# Mutating a minibinder against a rhomboid domain protein

The target was a peptidase S54 rhomboid domain-containing protein from Saprolegniaceae.

Target sequence: MGSHNYSSAEYEYLVTQPQYSSRLLKSSCLTALSAFSAAKKDLWSCSLVATLVLLTSINYWRHPTMGWRRNMDMVAVAGGLVYHMYLSLSCEVQFYQYLYYALMAKSVFCYFKSITCPNKSISYLWHIGMHAVGNLGTLALYVGLARSLEG

Starting binder sequence: EEEKDLELVGKMLEANKEIDKQMEKAIKAAEKAQENGNSPELLAEVDREFEKLEALAFSKTFSIIEAK

Predicted starting complex, target first:
């Protein structure tokens, strides 16, 4: 098992330090907690979507390159966002609906900061923020959707 | 029911504020490291702030899941 050469332009473009990509992989596991929360509430379509996003994120951050791995992850995240936004229209408890919108808007802001920031260390921190805030948003949505099904 | 909802919403908002504060600390550490040539000591500080941010995110997520 040899060490990887980190001097490639593709790797340095996306990752400043190899330990940062492993930490982003770890923070992507927050999506596993969202999938678990959805499953506990019998929101199986949400759990499936969150699991798919988790799998594409793990695949990308294991070997972050500008290629199909990144494109797959971005499509899965965008599709997941669209699906969750569609479902949010069925959330009858406005506290959770508006909290979801606020947190998701912030997560999207973190994403744009991460892709526009020239310092890759800071870009990774914005990516962690995107995961952390985005998954808080999905938790809010899942509680609201579960409450809407009960009443 | 609304009292429980408001408490959970407050808990989520508090988690968001704590994440923001830790994000600011971590970003400042990364900026300081960049401004000082990415010395090993300053990069270690960035790593510690990274670790704090991750731990905070997981801790708050678990707490919110258990509150329901």
């Amino acid at each position: 098992m040899g060490s990887h050469n980190y001097s490639s332009a593709e790797y340095e473009y996306l990752v400043t330090q190899p330990q940062y990509s492993s930490r982003l992989l770890k923070s992507s596991c927050l999506t596993a907690l969202s999938a678990f929360s959805a499953a506990k509430k019998d929101l199986w379509s949400c759990s499936l979507v969150a699991t798919l996003v988790l799998l594409t994120s793990i695949n990308y951050w294991r070997h972050p390159t500008m290629g199909w791995r990144r494109n797959m992850d971005m499509v899965a995240v965008a599709g997941g966002l669209v699906y969750h936004m569609y479902l949010s229209l069925s959330c009858e408890v406005q506290f959770y609906q508006y909290l979801y919108y606020a947190l998701m808007a912030k997560s999207v802001f973190c994403y744009f900061k991460s892709i526009t920031c020239p310092n890759k260390s800071i870009s990774y921190l914005w990516h962690i923020g995107m995961h952390a805030v985005g998954n808080l948003g999905t938790l809010a949505l899942y509680v609201g959707l579960a409450r809407s099904l009960e009443g | 029911e609304e009292e429980k909802d408001l408490e959970l919403v407050g808990k989520m908002l508090e988690a968001n504020k704590e994440i923001d504060k830790q994000m600011e600390k971590a970003i400042k550490a990364a900026e300081k490291a960049q401004e000082n040539g990415n010395s090993p000591e300053l990069l270690a500080e960035v790593d510690r702030e990274f670790e704090k941010l991750e731990a905070l995110a997981f801790s708050k997520t678990f707490s919110i899941i258990e509150a329901k």

However plausible they look, all the structures and binding effects here were computed, not measured.

## The start of helix 1

Step 1 was D5L+L43R. The binder's Asp5 lay against target Phe95 and Tyr96, hydrogen-bonded to the tyrosine and formed a salt bridge with Arg147, while Leu43, in binder helix 2, had no steady partner. According to the structural model, the pair decreased binding relative to the starting design, which remained the current lead. Arg43 found hydrogen bonds to target Tyr13 and Tyr20, but Leu5 could not pair with the charge of target Arg147, which may have mattered more.

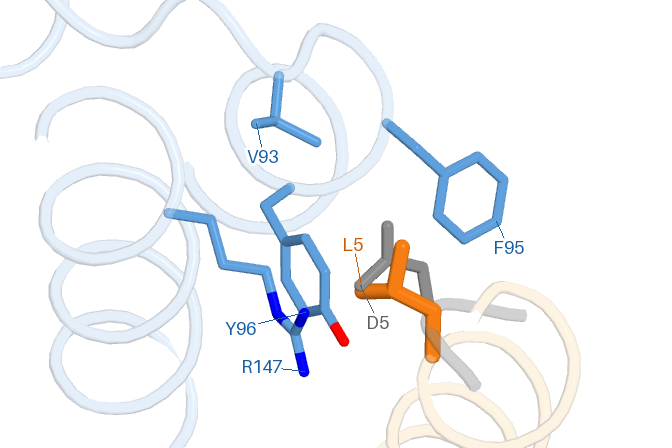
D5L beside target Phe95, Tyr96 and Arg147, with the old side chain gray, the new one orange and target residues blue. The close-ups each come from a single predicted structure, whose polar contacts are dashed; a bond that most other predictions lack is treated as absent in the text.

Step 2, D5N+L8Y+Q34M, revisited Asp5 and also changed Leu8, which touched target Tyr96 and Val143, and Gln34, which hydrogen-bonded to target Asn119. The target was predicted to find this variant a looser partner. Asn5 hydrogen-bonded to target Tyr96 and Arg147 without a salt bridge, Tyr8 kept the leucine's neighbors, and Met34 offered only packing. Both steps had removed the charge at position 5, suggesting that it was useful.

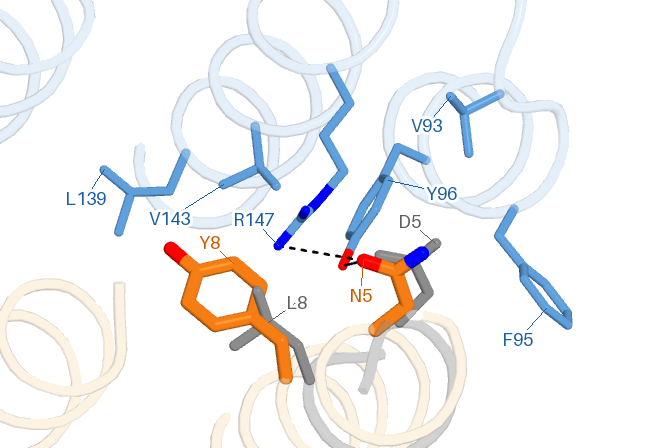
D5N and L8Y near target Tyr96, Val143 and Arg147.

## Helix 2 and the target helix from Arg23 to Leu33

Step 3 was E31V+F58I+I64V. The binder's Phe58 spread across target Lys26, Cys29, Leu30 and Leu33, while its Glu31 and Ile64 met target Ile122 and Leu139, respectively. The modeled complex suggested looser binding than the current lead's. Ile58 reached only target Lys26, Val31 drew away from its partner, and Val64 held its contact. A short, branched side chain probably could not cover the surface that the ring had.

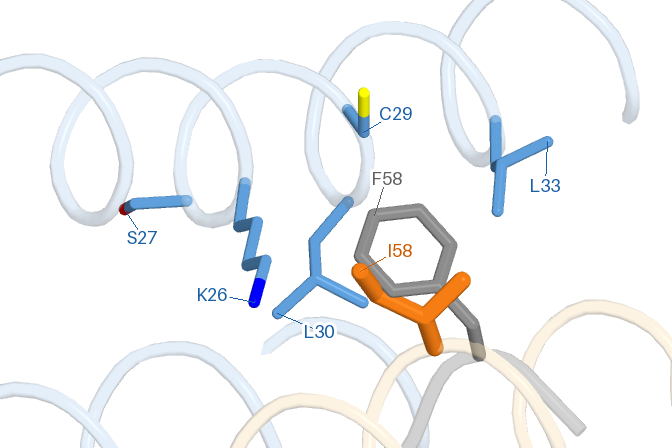
F58I opposite target Lys26, Cys29, Leu30 and Leu33.

Step 4, E51D+F58P+F62V, replaced the same ring along with Glu51, which only grazed target Arg23, and Phe62, which leaned on target Leu33. The predicted verdict for binding was no real change, so the starting design stayed. Pro58 touched only target Leu30 and Val62 still met target Leu33, but Asp51 formed a salt bridge with target Arg23. That pairing may have offset the lost ring and the usual cost of proline in a helix.

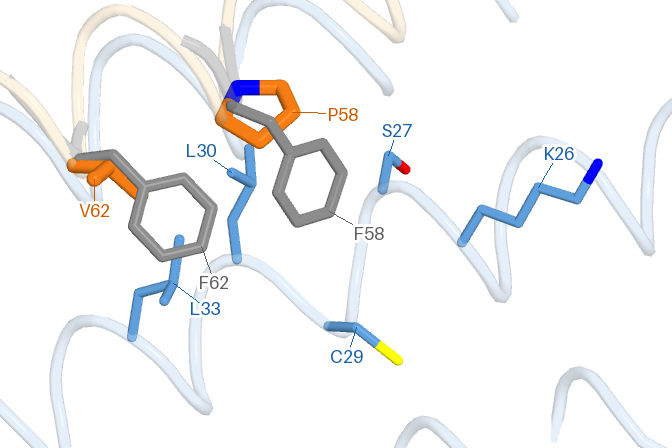
F58P and F62V along target Lys26, Leu30 and Leu33.

Step 5 was F50V+E51D, pairing the same aspartate with a mutation of Phe50, which lay among target Arg23, Tyr124, Leu125 and Ile128. Carrying both, the modeled complex appeared far more stable, and this variant became the current lead. Val50 retained contact with target Arg23 and Leu125, Asp51 again bridged to that arginine, and binder Asp47 added a backbone hydrogen bond to it. The smaller valine may have let the arginine settle among the binder's acids, though neither mutation was tested alone.

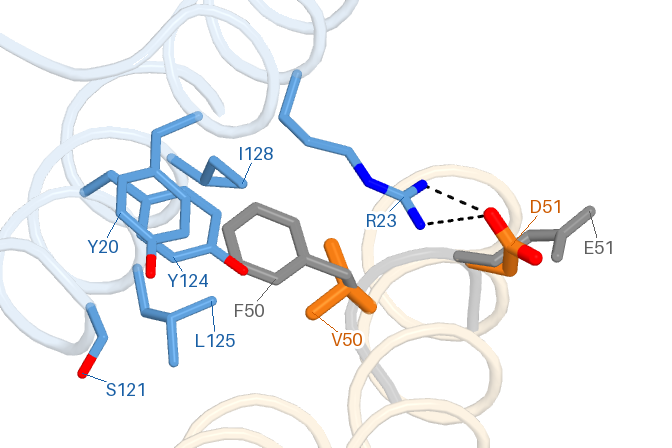
F50V and E51D around target Arg23, Tyr124, Leu125 and Ile128.

## Helix 1 across target Lys106, Leu125 and Leu139

Step 6 added L6K+N16D+K68D to the new lead. Leu6 had touched target Phe95, Asn16 had lain against target Leu103 and hydrogen-bonded to Lys106, and the binder's terminal Lys68 had hovered near target Lys40 and Lys41. The predicted interaction kept about the same strength, and the mutations were not retained. Asp16 and Asp68 formed salt bridges with target Lys106 and Lys41, respectively, while Lys6 made no lasting contact. Gains and losses may have canceled.

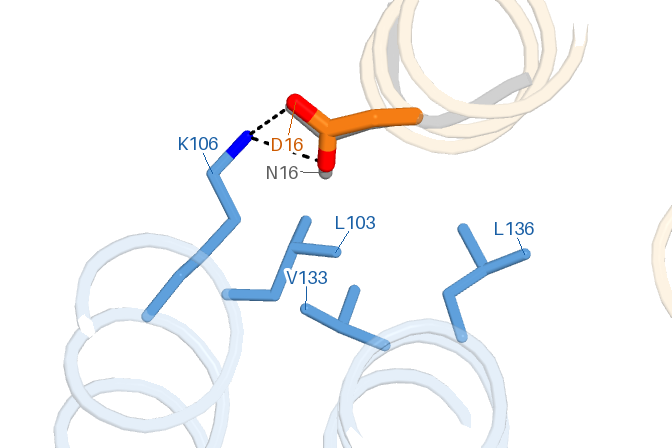
N16D next to target Leu103 and Lys106.

Step 7, M12F+F58I, changed Phe58 again together with Met12, which nestled among target Leu99, Leu139 and Ala140. According to the model, binding decreased. Phe12 added target Leu136, but binder Leu13 and Ile64 lost their contacts, and Ile58 reached only target Leu30. Reduced coverage at position 58 was a plausible cause, and the rigid ring at 12 may also have displaced its neighbors.

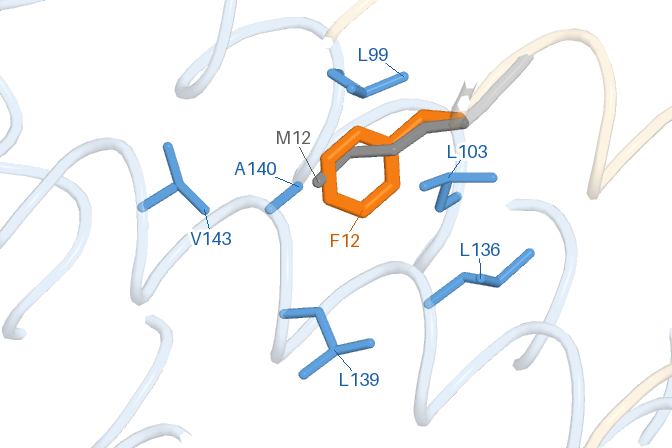
M12F among target Leu99, Leu136, Leu139 and Ala140.

Step 8 was I27W+A57G. Ile27 rested on target Leu125 and Trp126, and Ala57 on target Leu30. With these mutations built in, the binder was expected to be a looser partner. Trp27 extended to target Cys117 and Ile122, whereas Gly57 nearly lost contact. Glycine's tendency to destabilize helices may have outweighed the extra packing, or the tryptophan may have fitted poorly.

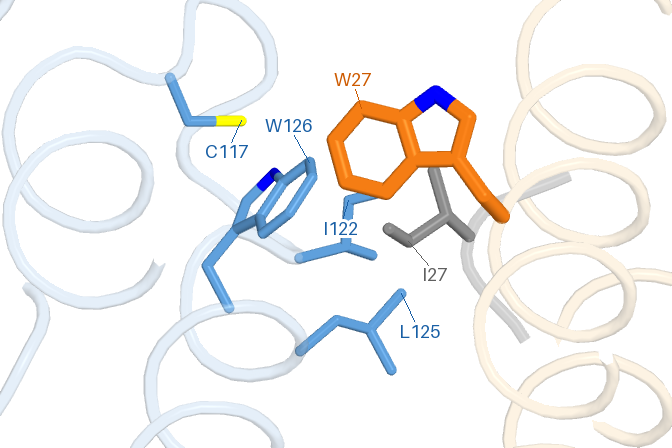
I27W beside target Cys117, Ile122, Leu125 and Trp126.

Step 9 was M23A+A30L+E31D. Met23 covered target Leu125, Trp126 and Gly129, Ala30 skimmed target Ser121, Ile122 and Leu125, and Glu31 touched target Ile122. The modeled complex suggested much looser binding than the current lead's. Leu30 pressed against target Ser121 and Ile122, but Ala23 had no steady contact, Asp31 had little, and binder Ile27 came off target Leu125 and Trp126. Added bulk at 30, combined with the other changes, may have unseated this stretch of helix.

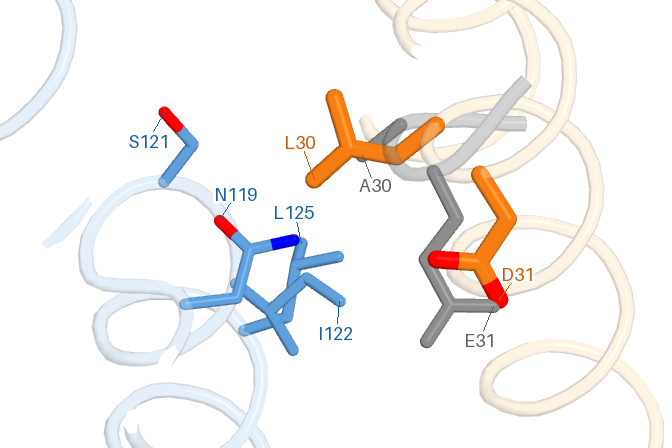
A30L and E31D facing target Ser121, Ile122 and Leu125.

Step 10, L13I+M23L+K68D, returned to Met23 and Lys68 and also changed Leu13, a neighbor of target Leu99. The computed verdict was improvement, and all three mutations joined F50V+E51D in the current lead. Leu23 held target Leu125 and Trp126, Ile13 made only slight contact, and Asp68 bridged to both Lys41 and Arg147 of the target. Putting an acid between two basic residues was an appealing explanation, although K68D had brought no net gain in step 6, so the other mutations may have contributed.

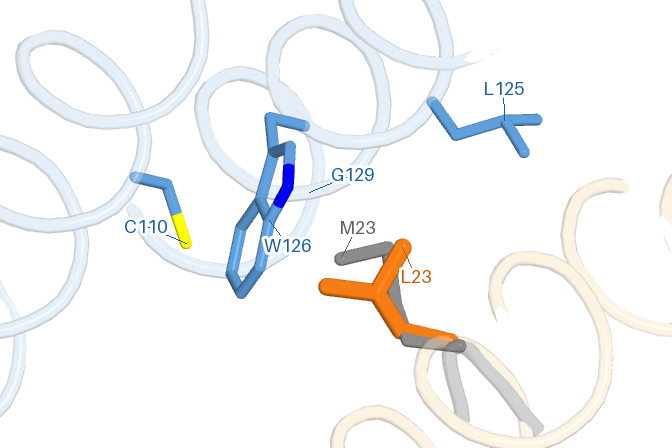
M23L against target Leu125, Trp126 and Gly129.

## Binder Glu54 and the C-terminus

Step 11 was L53P+E54A+D68N. Leu53 touched target Ile128, Glu54 formed salt bridges with target Arg23 and Lys26, and Asp68 had the pairings just described. The modeled complex appeared less stable than the current lead's. Pro53 lost its contact, Ala54 merely met target Ser27, and Asn68 only brushed target Lys40 and Lys41. Removing two acids from basic patches and putting proline in a helix could each have hurt.

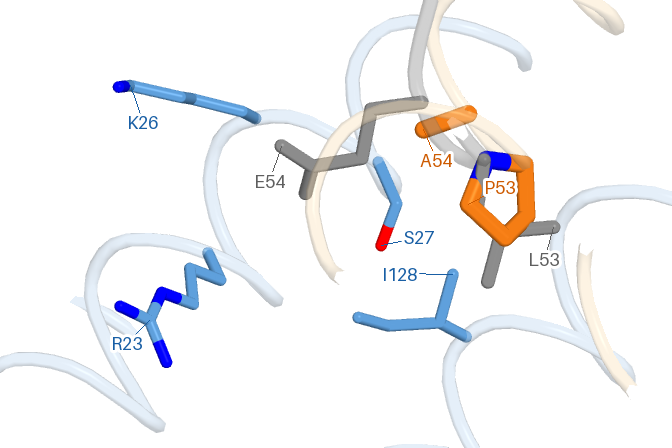
E54A and L53P near target Arg23, Lys26, Ser27 and Ile128.

Step 12, A26V+E31K+E54W, changed Glu54 along with Ala26, which sat on target Leu125, and Glu31, by now only just touching target Ile122. The predicted interaction lost strength. Val26 kept its partner and Lys31 leaned on target Ile122. Trp54 lay on target Lys26 and Ser27 and hydrogen-bonded to the lysine's backbone, probably a poor exchange for the salt bridges. Binder Leu23 and Val50 also slipped off target Leu125.

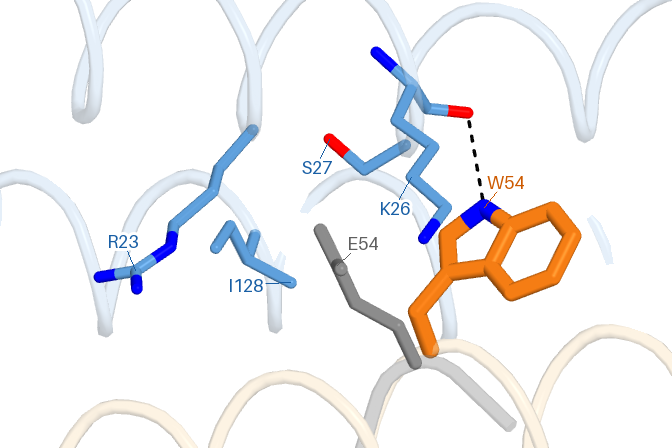
E54W beside target Arg23, Lys26 and Ser27.

Step 13 was I13M+A30L+D68Y. Ile13 and Ala30 made only glancing contacts, near target Leu99 and Ile122, while Asp68 paired with target Lys41 and Arg147. In the structural model, this set decreased binding. Met13 stayed peripheral, Leu30 met target Ser121, Ile122 and Leu125, and Tyr68 hydrogen-bonded to target Ser37 while touching Lys41 and Val143. The missing charge was one likely cause, and crowding at position 30, as in step 9, was another.

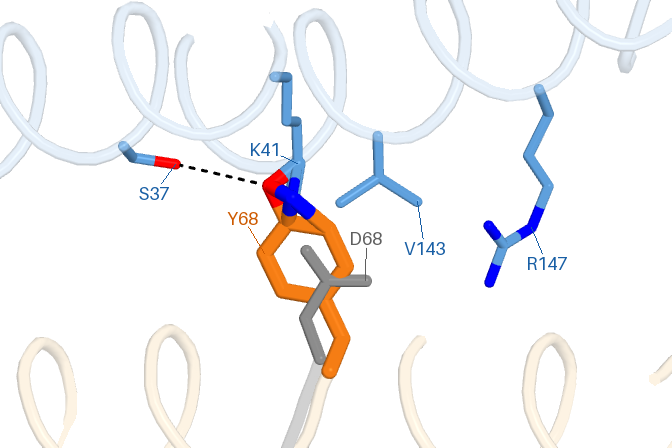
D68Y among target Ser37, Lys41, Val143 and Arg147.

Step 14, D20E+E54Y+D68W, altered the salt-bridging Glu54 and Asp68, plus Asp20, the partner of target Lys106. The target was predicted to hold this binder more loosely. Glu20 preserved its salt bridge, Tyr54 lay on target Arg23, Lys26 and Ile128, and Trp68 spread over target Ser37, Lys41, Tyr142, Val143 and Ala146. Even broad aromatic packing apparently did not make up for complementary charge.

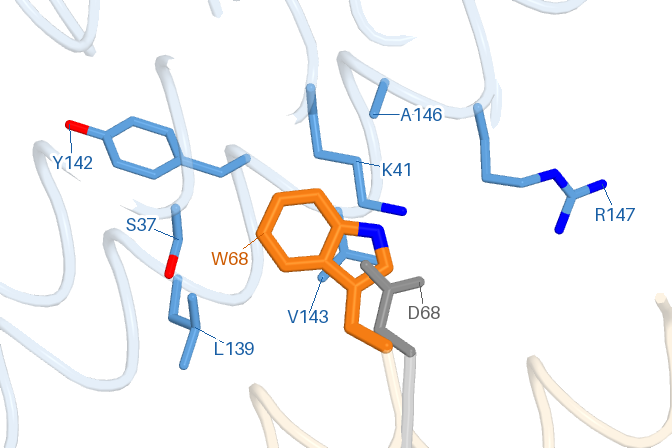
D68W with target Ser37, Lys41, Tyr142, Val143 and Ala146.

## The central faces of both helices

Step 15 was N16F+F62G+E66L. Asn16 hydrogen-bonded to target Lys106, Phe62 touched target Leu33, and binder Glu66 had no regular contact. The modeled complex suggested essentially unchanged binding, and the current lead stayed. Phe16 gave up the hydrogen bond but packed against target Leu103, Lys106 and Val133, while Gly62 made little contact and Leu66 no steady one. Either these positions were tolerant, or new packing at 16 balanced the losses.

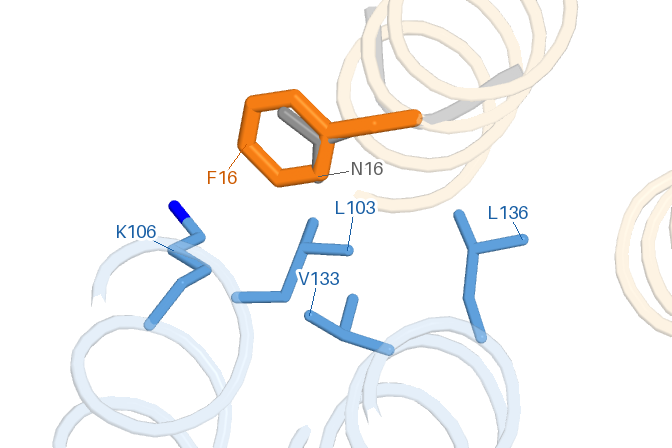
N16F near target Leu103, Lys106 and Val133.

Step 16 was Q34K+A57E+I64L. Gln34 hydrogen-bonded to target Asn119, Ala57 sat on target Leu30, and Ile64 on target Leu139. The predicted verdict was impaired binding. Lys34 lost the hydrogen bond, Leu64 scarcely reached the target, and Glu57 lay against target Leu30 and Ala132. A carboxylate pays to shed water in such nonpolar surroundings, which could explain part of the decline.

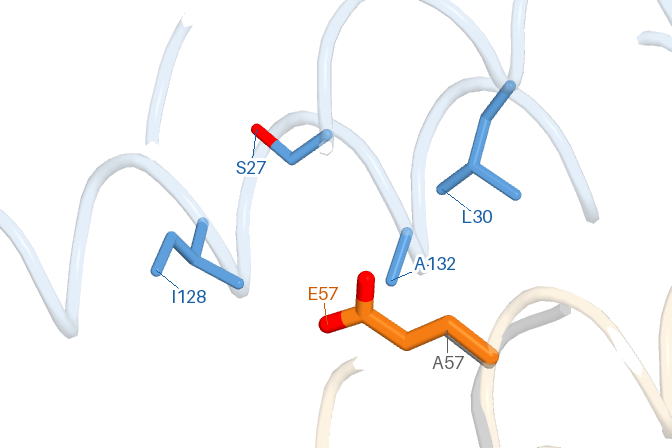
A57E beside target Leu30, Ile128 and Ala132.

Step 17 was E1M+L23E+D51T. Glu1 sat near the like charge of target Glu150, Leu23 rested on target Leu125 and Trp126, and Asp51 paired with target Arg23. The computed complex appeared about as stable as that of the current lead, which was kept. Met1 found target Phe95, Thr51 hydrogen-bonded to target Arg23, and Glu23 made only faint contact. Relief of repulsion at the N-terminus may have compensated, but close packing at position 23 did not seem indispensable.

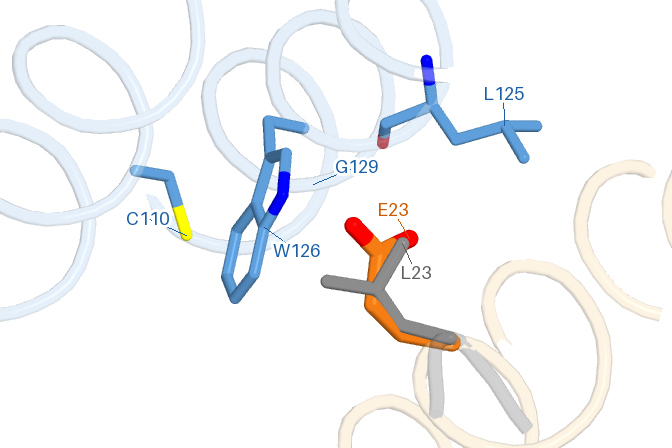
L23E facing target Leu125, Trp126 and Gly129.

Step 18, N16D+T61W, changed Asn16, beside target Leu103 and Lys106, and Thr61, which touched target Leu33. The interaction was predicted to lose strength against the current lead. Asp16 gained a salt bridge to target Lys106 and Trp61 added target Ser37 and Leu139, yet binder Ala15 and Ala26 lost their contacts. Since N16D had been part of a neutral set in step 6, the bulky tryptophan was the likelier cause, perhaps by propping the interface open.

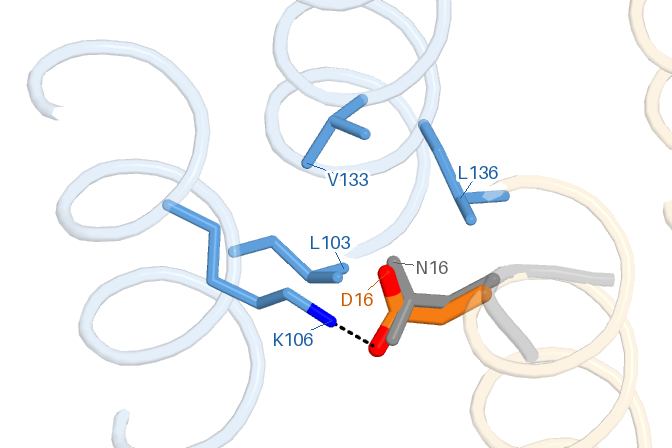
N16D with target Leu103, Lys106, Val133 and Leu136.

Step 19 was L23M+F58S+I65Y. Leu23 touched target Leu125 and Trp126, Phe58 covered its patch around target Leu30, and Ile65 fitted among target Leu33, Phe36, Ser37 and Leu139. According to the model, binding decreased sharply. Met23 regained target Gly129, but Ser58 made almost no contact, Tyr65 lost target Leu139, and binder Glu54 lost its salt bridges. Removing the ring while enlarging position 65 may have shifted helix 2.

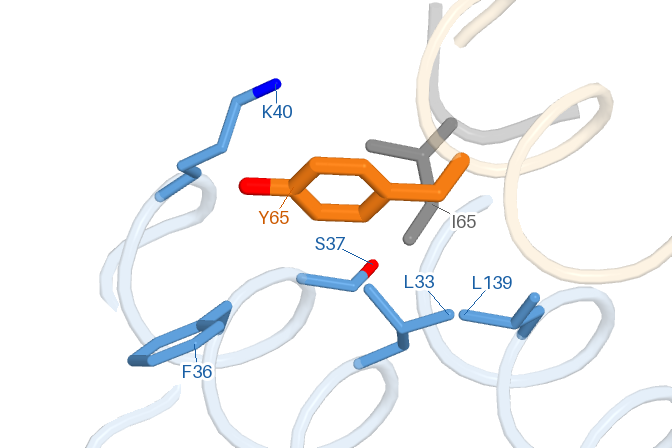
I65Y among target Leu33, Phe36, Ser37 and Leu139.

## The whole interface

The best design overall came from step 10. It carried L13I+M23L+F50V+E51D+K68D, had a confidently modeled interface, and was predicted to bind far better than the start.

Final binder sequence: EEEKDLELVGKMIEANKEIDKQLEKAIKAAEKAQENGNSPELLAEVDREVDKLEALAFSKTFSIIEAD

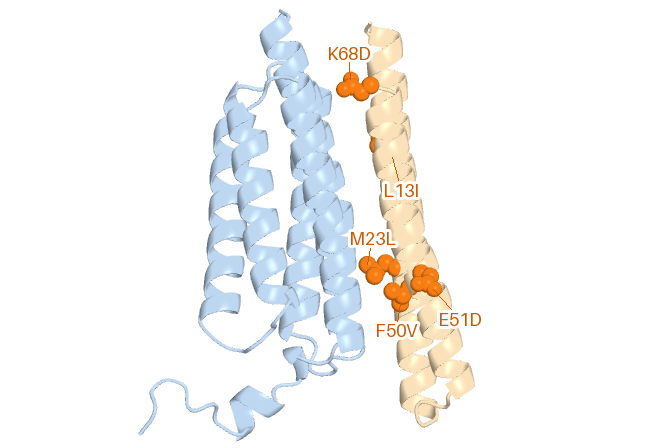
The final complex, with the target pale blue, the binder pale orange and side chains that differ from the start as orange spheres.

Because every step combined mutations, the preferences at single positions remained inferences. The predictions favored acids opposite the target's basic residues: binder Asp5 at target Arg147, Asp47, Asp51 and Glu54 around target Arg23 and Lys26, and Asp68 between target Lys41 and Arg147. Every set that removed the acid at 5, 54 or 68 fared worse, whereas a set with hydrogen-bonding threonine at 51 held level. Binder Asp20 also paired with target Lys106, though its charge was never removed.

Between those charges, the predictions favored nonpolar side chains of fitting size. On binder helix 1, Val9 and Met12 covered the area around target Leu99, and Leu23 and Ile27 covered target Leu125 and Trp126. On helix 2, the preferred combination was a compact Val50, a small Ala57, an aromatic Phe58 and an aliphatic Ile65. Binder positions 16 and 62 looked more forgiving.

The models argued against shrinking Phe58 without a gain elsewhere, putting glycine or glutamate at 57, and adding bulk at 30 or 61. They also disfavored trading the acids at 54 and 68 for aromatic rings, even when the rings touched more of the target.